SdhE is a bacterial assembly factor that helps attach FAD to succinate dehydrogenase. The site addressed here was a mostly helical surface, mixing aromatic side chains with arginines, and an adjoining loop.

Target sequence: MKQPTPQVTVHEHPDIRGRRLLFRCWHRGTQESDLILGSFAERSLETLNSDQIGRFEALLNCTDPDLFDWIFGVSDPPPEHDNDVMELLRSFCNERNRAPRQISQHRI

Starting 80-residue minibinder: SYREMLKRVIKRLAEKFLEPQGAKDMLDFPDEMVSLLAGLSKERVIDGLVHGLYLFGGVKPNEEVYKAAERIFDRVKAAQ

Predicted structure:
């Protein structure tokens, strides 16, 4: 069961755009996708500027298979998604995936 | 339809739990919420509805909120 993080609060991203993005990220449809995108969004939305949020919104319109193939390097993203937000997602996923298997909590 | 059922559930939950501004914020989002939740198991739909109440109104998830959401889901479904 995917419950939101221990500290998701309305105050962390008060505008409606950010709240809608958080909902979209946490409800992609698979537990793994929800965890990766939801965790990235909660960590990153307060630091992204409006243009970066727009690029992130565009990525969320893509299918999960395409998106994660790009993030994990299975295929190259198209030019419109080959941008700074894609690199942030790649960095986020690589750092978490390379953590020692001390906890192996990535499945949940 | 199932989608229309979910819209009614969302509306009733927002009205039950949220202050007017939070309800407005949640209810400006219903087609997208429905699209994200349609096709999920009932359990996952209930989780998503409770998460929406949290994000748009600060309603902390707890047993009573989950029970209310499920009761409203069941009542609206039965009225179809």
């Amino acid at each position: 069961m995917k419950q939101p993080t221990p500290q998701v609060t309305v105050h962390e991203h008060p505008d409606i755009r950010g709240r809608r993005l958080l909902f979209r990220c946490w409800h992609r449809g698979t537990q793994e996708s929800d965890l990766i995108l939801g965790s990235f969004a909660e960590r990153s939305l307060e630091t992204l500027n409006s243009d970066q949020i727009g690029r992130f919104e565009a990525l969320l319109n893509c299918t999960d298979p395409d998106l994660f193939d790009w993030i994990f390097g299975v295929s190259d993203p198209p030019p419109e998604h080959d941008n700074d937000v894609m690199e942030l997602l790649r960095s986020f996923c690589n750092e978490r995936n390379r953590a020692p298997r001390q906890i192996s909590q990535h499945r949940i | 339809s199932y989608r229309e059922m979910l819209k009614r559930v969302i509306k009733r939950l927002a009205e039950k739990f949220l202050e007017p501004q939070g309800a407005k914020d949640m209810l400006d989002f219903p087609d997208e919420m429905v699209s994200l939740l349609a096709g999920l198991s009932k359990e996952r739909v209930i989780d998503g509805l409770v998460h929406g109440l949290y994000l748009f109104g600060g309603v902390k998830p707890n047993e009573e909120v989950y029970k209310a959401a499920e009761r409203i889901f069941d009542r609206v479904k039965a009225a179809q």

The binder's second and third helices lay against target I16 to D34. Every statement about binding below rests on computed structures and rankings, not on experiments. Each mutant was made from the template, the best design up to that point.

D47M with G48L, both in helix 3, ranked far lower than the starting template. Binder D47 had grazed target Q3, and G48 target F23 and H27. The mutant could not be placed reliably, so its contacts are unknown, but leucine may have needed room that only glycine left.

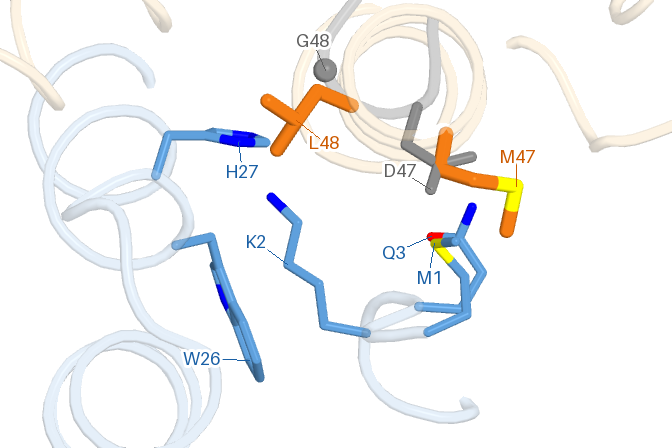
D47M and G48L on the template's pose near target Q3, W26 and H27, with old side chains gray, new ones orange and target residues blue. Here and below, any dashes link polar atoms that lie close in one sampled model; the text counts only contacts that most of the models share.

M33F with D47N was predicted to be very damaging. Binder M33, in helix 2, had rested against target F23, and no dependable arrangement emerged afterward. A rigid ring may fit there less easily than flexible methionine, although removing the charge at 47 could also have mattered.

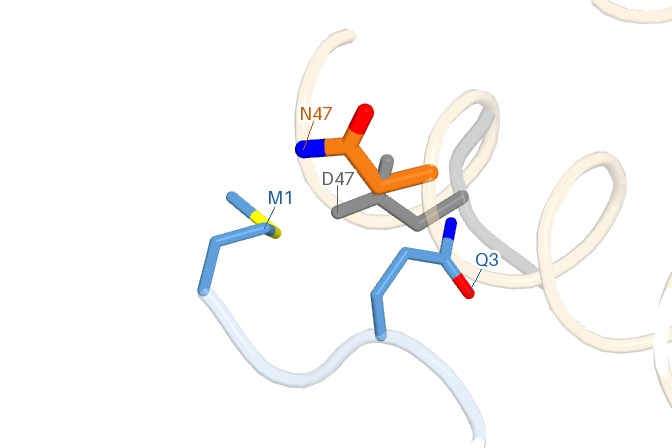
D47N on the template's pose, beside target M1 and Q3.

The mutant carrying D25T, E43T and F56H ranked far lower. Binder D25 had touched target I16, E43 target M1, and F56 target I16, R19 and R20. The new contacts were uncertain; polar histidine may cover the arginines' hydrocarbon stems less well than phenylalanine.

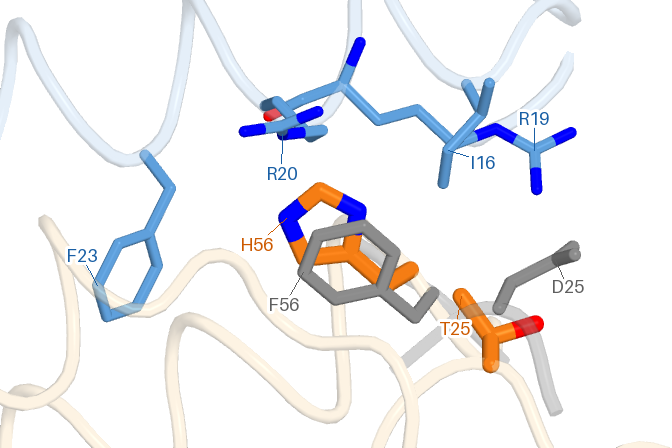
F56H and D25T on the template's pose, with target I16, R19, R20 and F23.

F29L, R44H and G58S together ranked lower. Binder F29 had lain against target R20 and F23, R44 had formed a salt bridge with target D34, and loop residue G58 had no steady partner. The mutant's placement was unclear, but a shorter, mostly neutral histidine would be unlikely to keep that bridge.

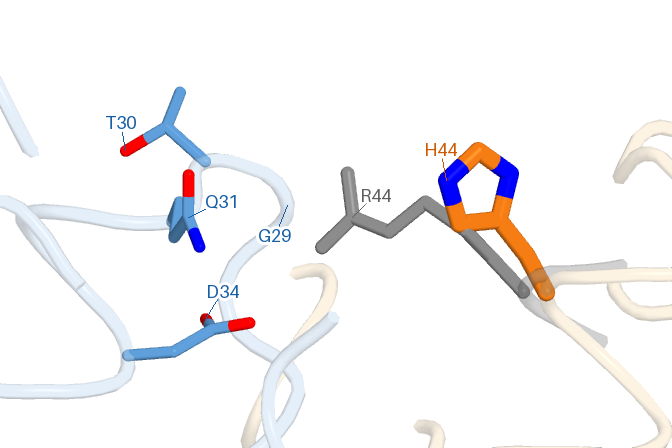
R44H on the template's pose, near target Q31 and D34.

Pairing R44N with H51V was predicted to be strongly damaging. Binder H51, in helix 3, had nestled against target W26 and H27 and hydrogen-bonded to the latter. Valine's side chain cannot make that bond, nor asparagine a salt bridge, which may explain why no convincing complex appeared.

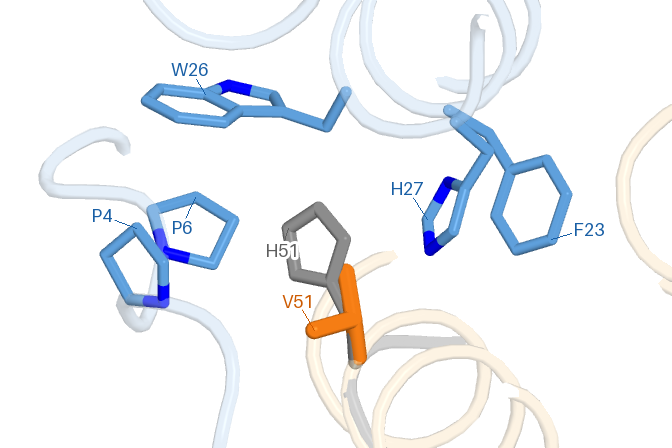
H51V with target F23, W26 and H27.

H51Y with L55Y ranked lower. Binder L55 had sat against target L22 and F23, one helical turn from H51. The new geometry was unresolved, but tyrosines might crowd these neighboring patches.

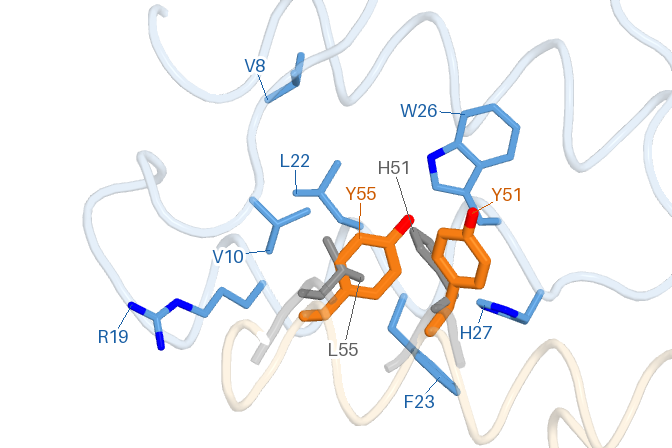
L55Y and H51Y with target L22, F23, W26 and H27.

Combining F29V and H51S gave a mutant that ranked far lower. Both mutations replaced rings with small side chains, plausibly uncovering target F23, W26 and H27, though there was no trustworthy model to confirm it.

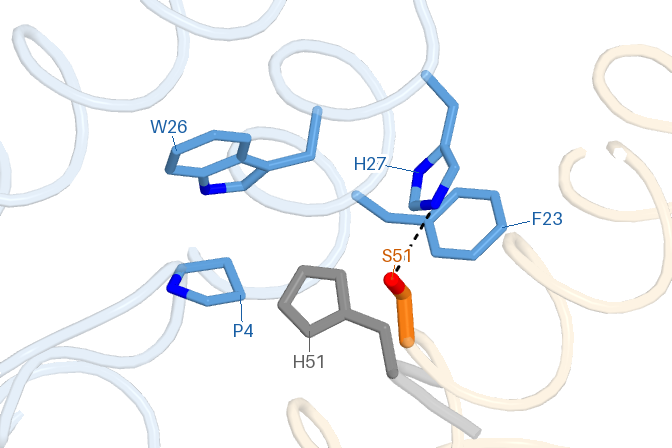
H51S beside target F23, W26 and H27.

R44L with D47F was predicted to be very damaging. Charged helix 3 residues became hydrophobic, removing the partner of target D34 and adding bulk near target Q3. The binder found no clear position, and either change could have been responsible.

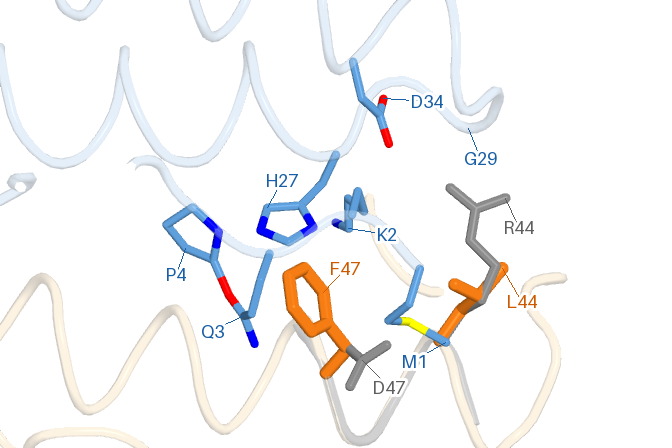
R44L and D47F on the template's pose, near target Q3, H27 and D34.

M33L with L55Y ranked far lower. Both original side chains had touched target F23. Their replacements could not be located with confidence, but a branch at 33 and a larger ring at 55 may have spoiled the fit around it.

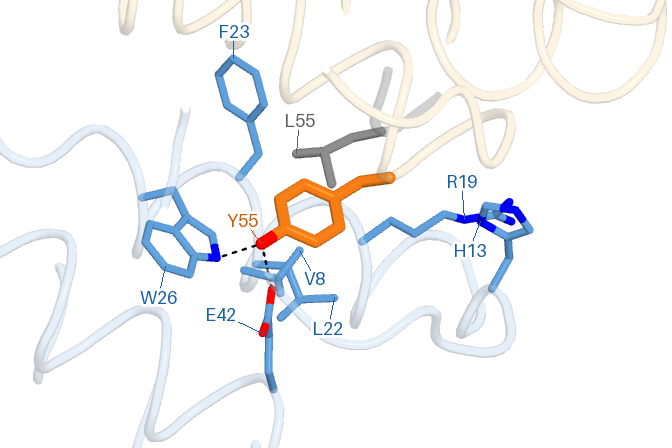
L55Y among target R19, L22, F23 and W26.

F29Q and L55M were together predicted to be severely damaging. Glutamine put a polar amide where the binder's ring had met target R20 and F23, while methionine kept position 55 hydrophobic but changed its shape. The resulting interface was uncertain.

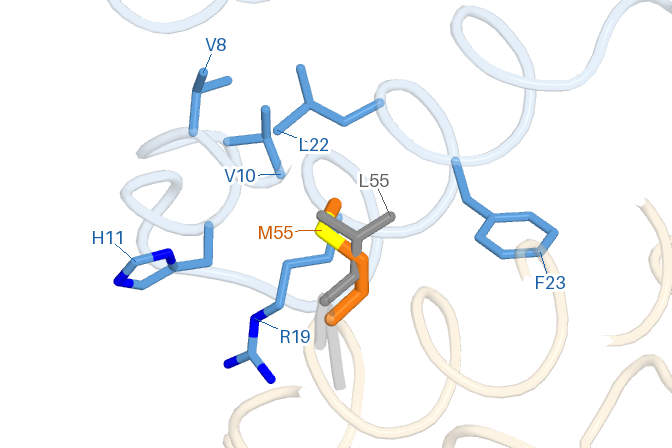
L55M near target R19, L22 and F23.

The combination of F29W, H51Y and Y54I ranked lower. It enlarged the rings facing target F23 and H27 and replaced binder Y54, which had only brushed target V10. No reliable complex resulted. Both H51Y mutants lost less than those with valine or serine there, hinting that a ring helps, though accompanying mutations cloud the comparison.

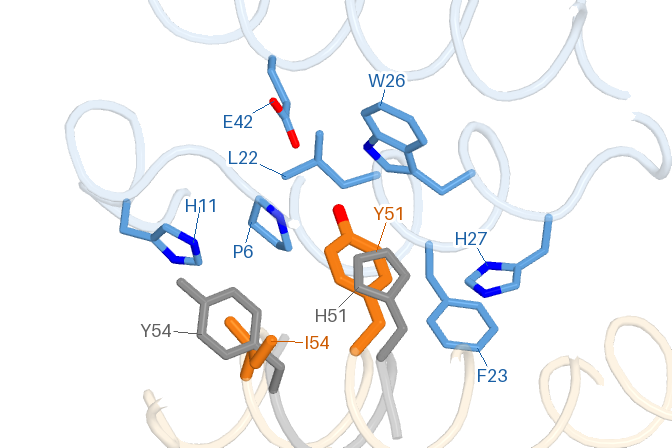
H51Y and Y54I with target L22, F23, W26 and H27.

D25N, S35N and L40K together ranked far higher, and this mutant became the template. Binder loop residue L40 had skimmed target G29, whereas K40 hydrogen-bonded to the backbone of target H27. In helix 2, N25 kept the contact with target I16, and position 35 still had no steady partner. The binder also shifted, bringing its L36 against target R28. Lysine's long reach and terminal amine suit an exposed backbone carbonyl, making it a plausible contributor, but no mutant isolated its effect.

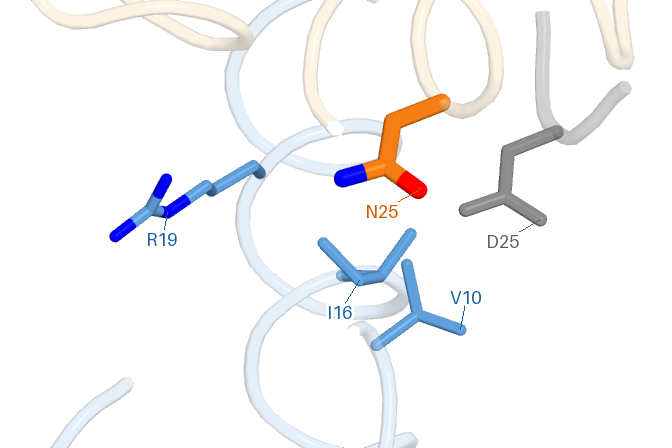
D25N beside target V10, I16 and R19.

F29S with K40Y ranked far lower than the new template. Serine removed the binder ring beside target F23, and tyrosine replaced the lysine bonded to target H27. Either loss could explain the outcome, and the new contacts remained undefined.

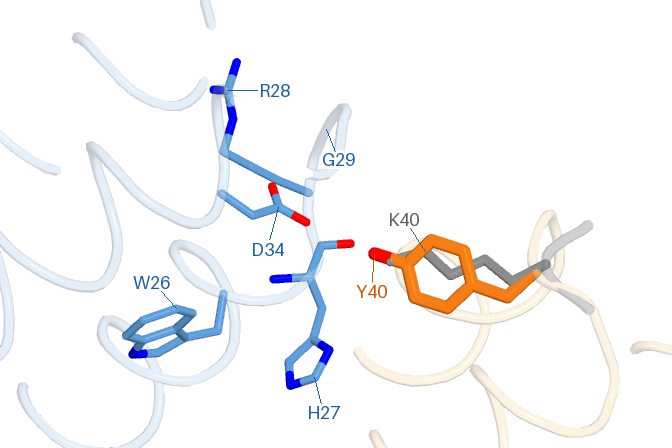
K40Y on the template's pose, near target H27, R28 and G29.

K40E with L55E was predicted to be highly damaging. Binder L55 had touched target L22 and F23 and made a backbone hydrogen bond with target R19. The mutant's placement was doubtful, but glutamate would bring charge into that greasy patch, and at 40 it could not donate lysine's hydrogen bond.

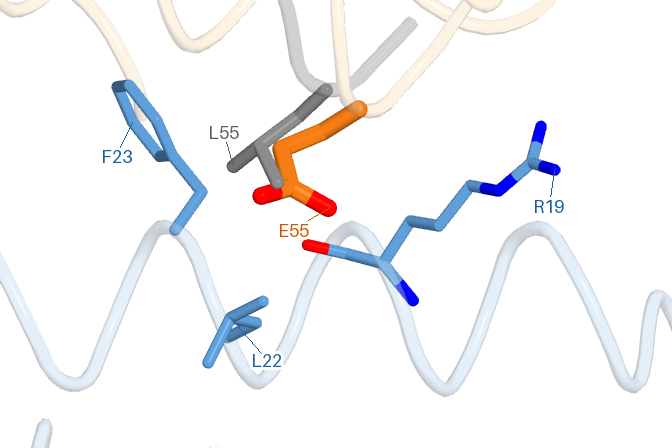
L55E with target R19, L22 and F23.

The mutant with Q21M, E32A and R44V ranked far lower. Binder Q21 had no lasting contact, but E32 and R44 had formed salt bridges with target R24 and D34, respectively. Losing both charges may be why it lacked a well-defined orientation.

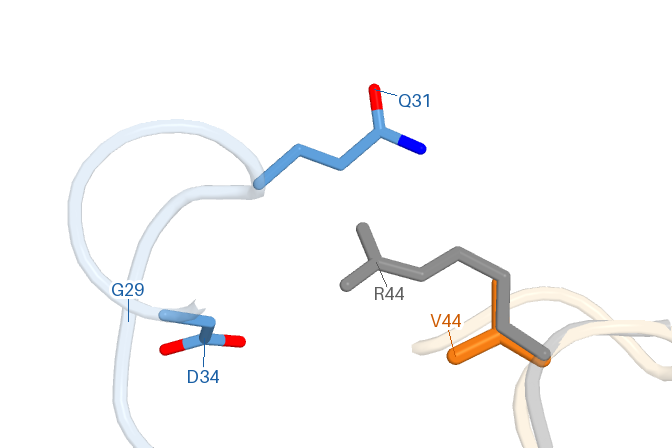
R44V on the template's pose, near target G29, Q31 and D34.

L13A with P30I was predicted to be advantageous, and both mutations joined the template. Neither position, in helices 1 and 2 respectively, touched the target steadily before or after, and binder L36 lost its contact with target R28. The contacts therefore do not explain the gain. Replacing proline might have steadied helix 2, but that is conjecture.

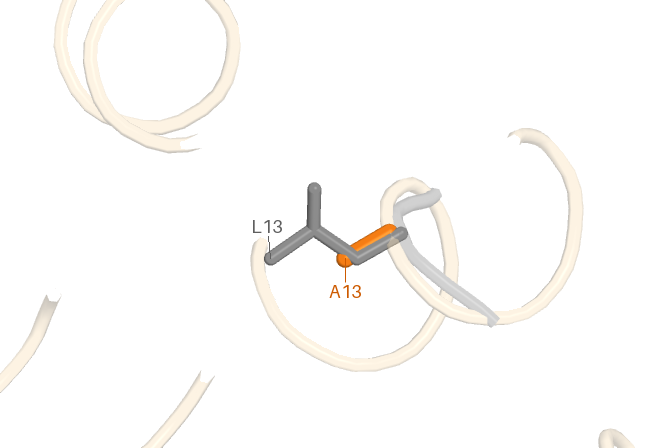
L13A, with the old binder laid onto the new pose and no target residue close enough to draw.

G48W, Y54Q and F56E together ranked far lower than that template. Binder G48 had lain close to target F23 and H27, Y54 near target V10, and F56 against target R19 and R20. No secure model emerged. Glutamate might seem suited to arginines, but it gives up the ring's broad surface, while tryptophan at 48 could obstruct the approach.

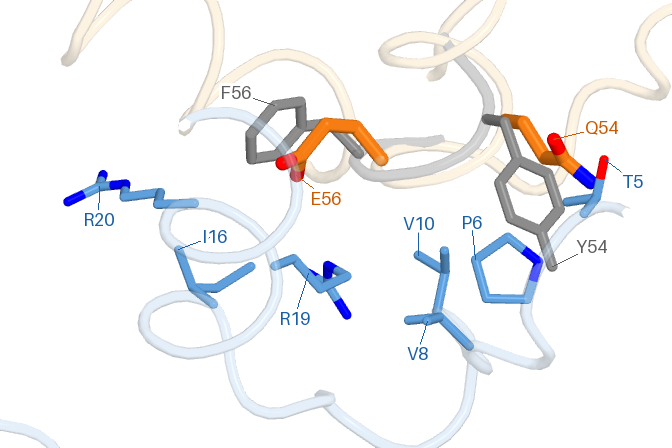
F56E and Y54Q on the template's pose, with target V10, R19 and R20.

G52F, Y54S and L55W were jointly predicted to be very damaging. Binder G52 had just reached target F23, which L55 also touched, while Y54 had skirted target V10. Large rings at 52 and 55 may have overfilled the space, though the mutant's geometry was unreliable.

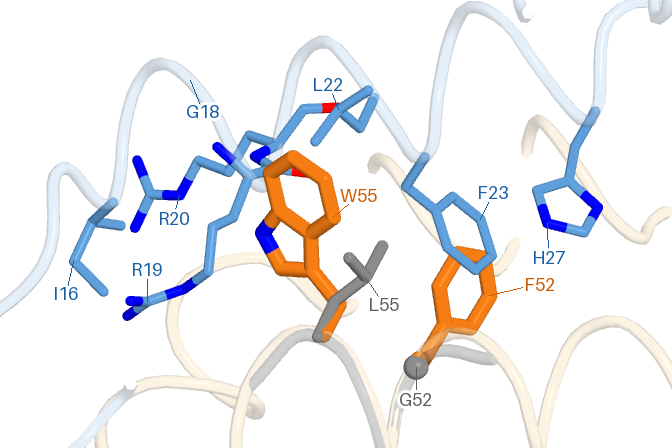
L55W and G52F on the template's pose, near target R19, L22 and F23.

L36N with L37A ranked far lower. Both helix 2 leucines had pressed against target F23, and L36 also against target R24 and H27. The new contacts could not be established, but a polar amide and a methyl group would offer much less hydrophobic cover.

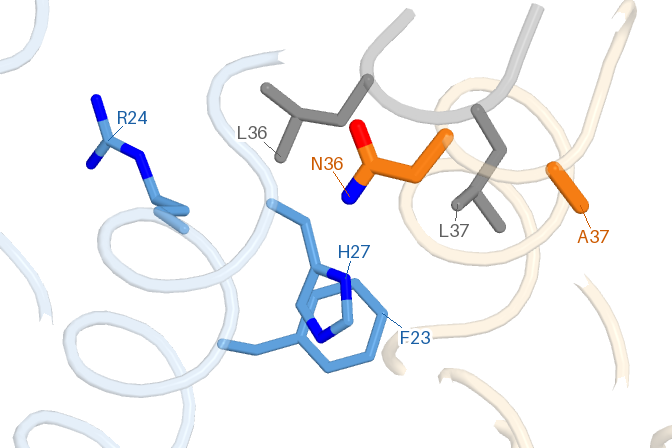
L36N and L37A with target F23, R24 and H27.

The best design overall carried D25N, S35N, L40K, L13A and P30I. It ranked far higher than the start and had a confidently predicted interface.

Final sequence: SYREMLKRVIKRAAEKFLEPQGAKNMLDFIDEMVNLLAGKSKERVIDGLVHGLYLFGGVKPNEEVYKAAERIFDRVKAAQ

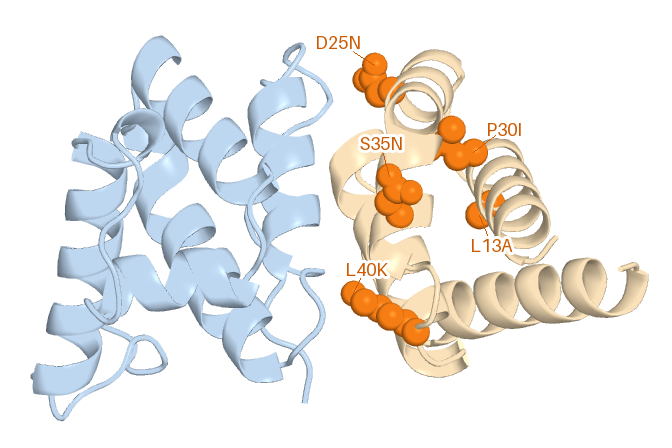
The final complex, with the target pale blue, the binder pale orange and side chains that differ from the start as orange spheres.

The predictions favor a binder that surrounds target F23 with hydrophobic side chains, here F29, M33, L36, L37 and L55. Beside this cluster, they favor a ring at binder 56 against target R19 and R20, and histidine at 51 to meet target W26 and hydrogen-bond to target H27. The preferred polar partners are an acid at binder 32 for target R24 and a long hydrogen-bond donor at 40 for the backbone of target H27. At the edges, binder N25 touched target I16, and binder Y66 target K2. Binder R44 also seems worth keeping: every mutant replacing it ranked lower, although its salt bridge was not among the final contacts.

Because mutations always came in groups, these preferences for single positions are inferences. Taken together, the predictions favor leaving binder glycines 48 and 52 small, retaining the charged partners, and avoiding smaller, bulkier or more polar replacements in the cluster around target F23.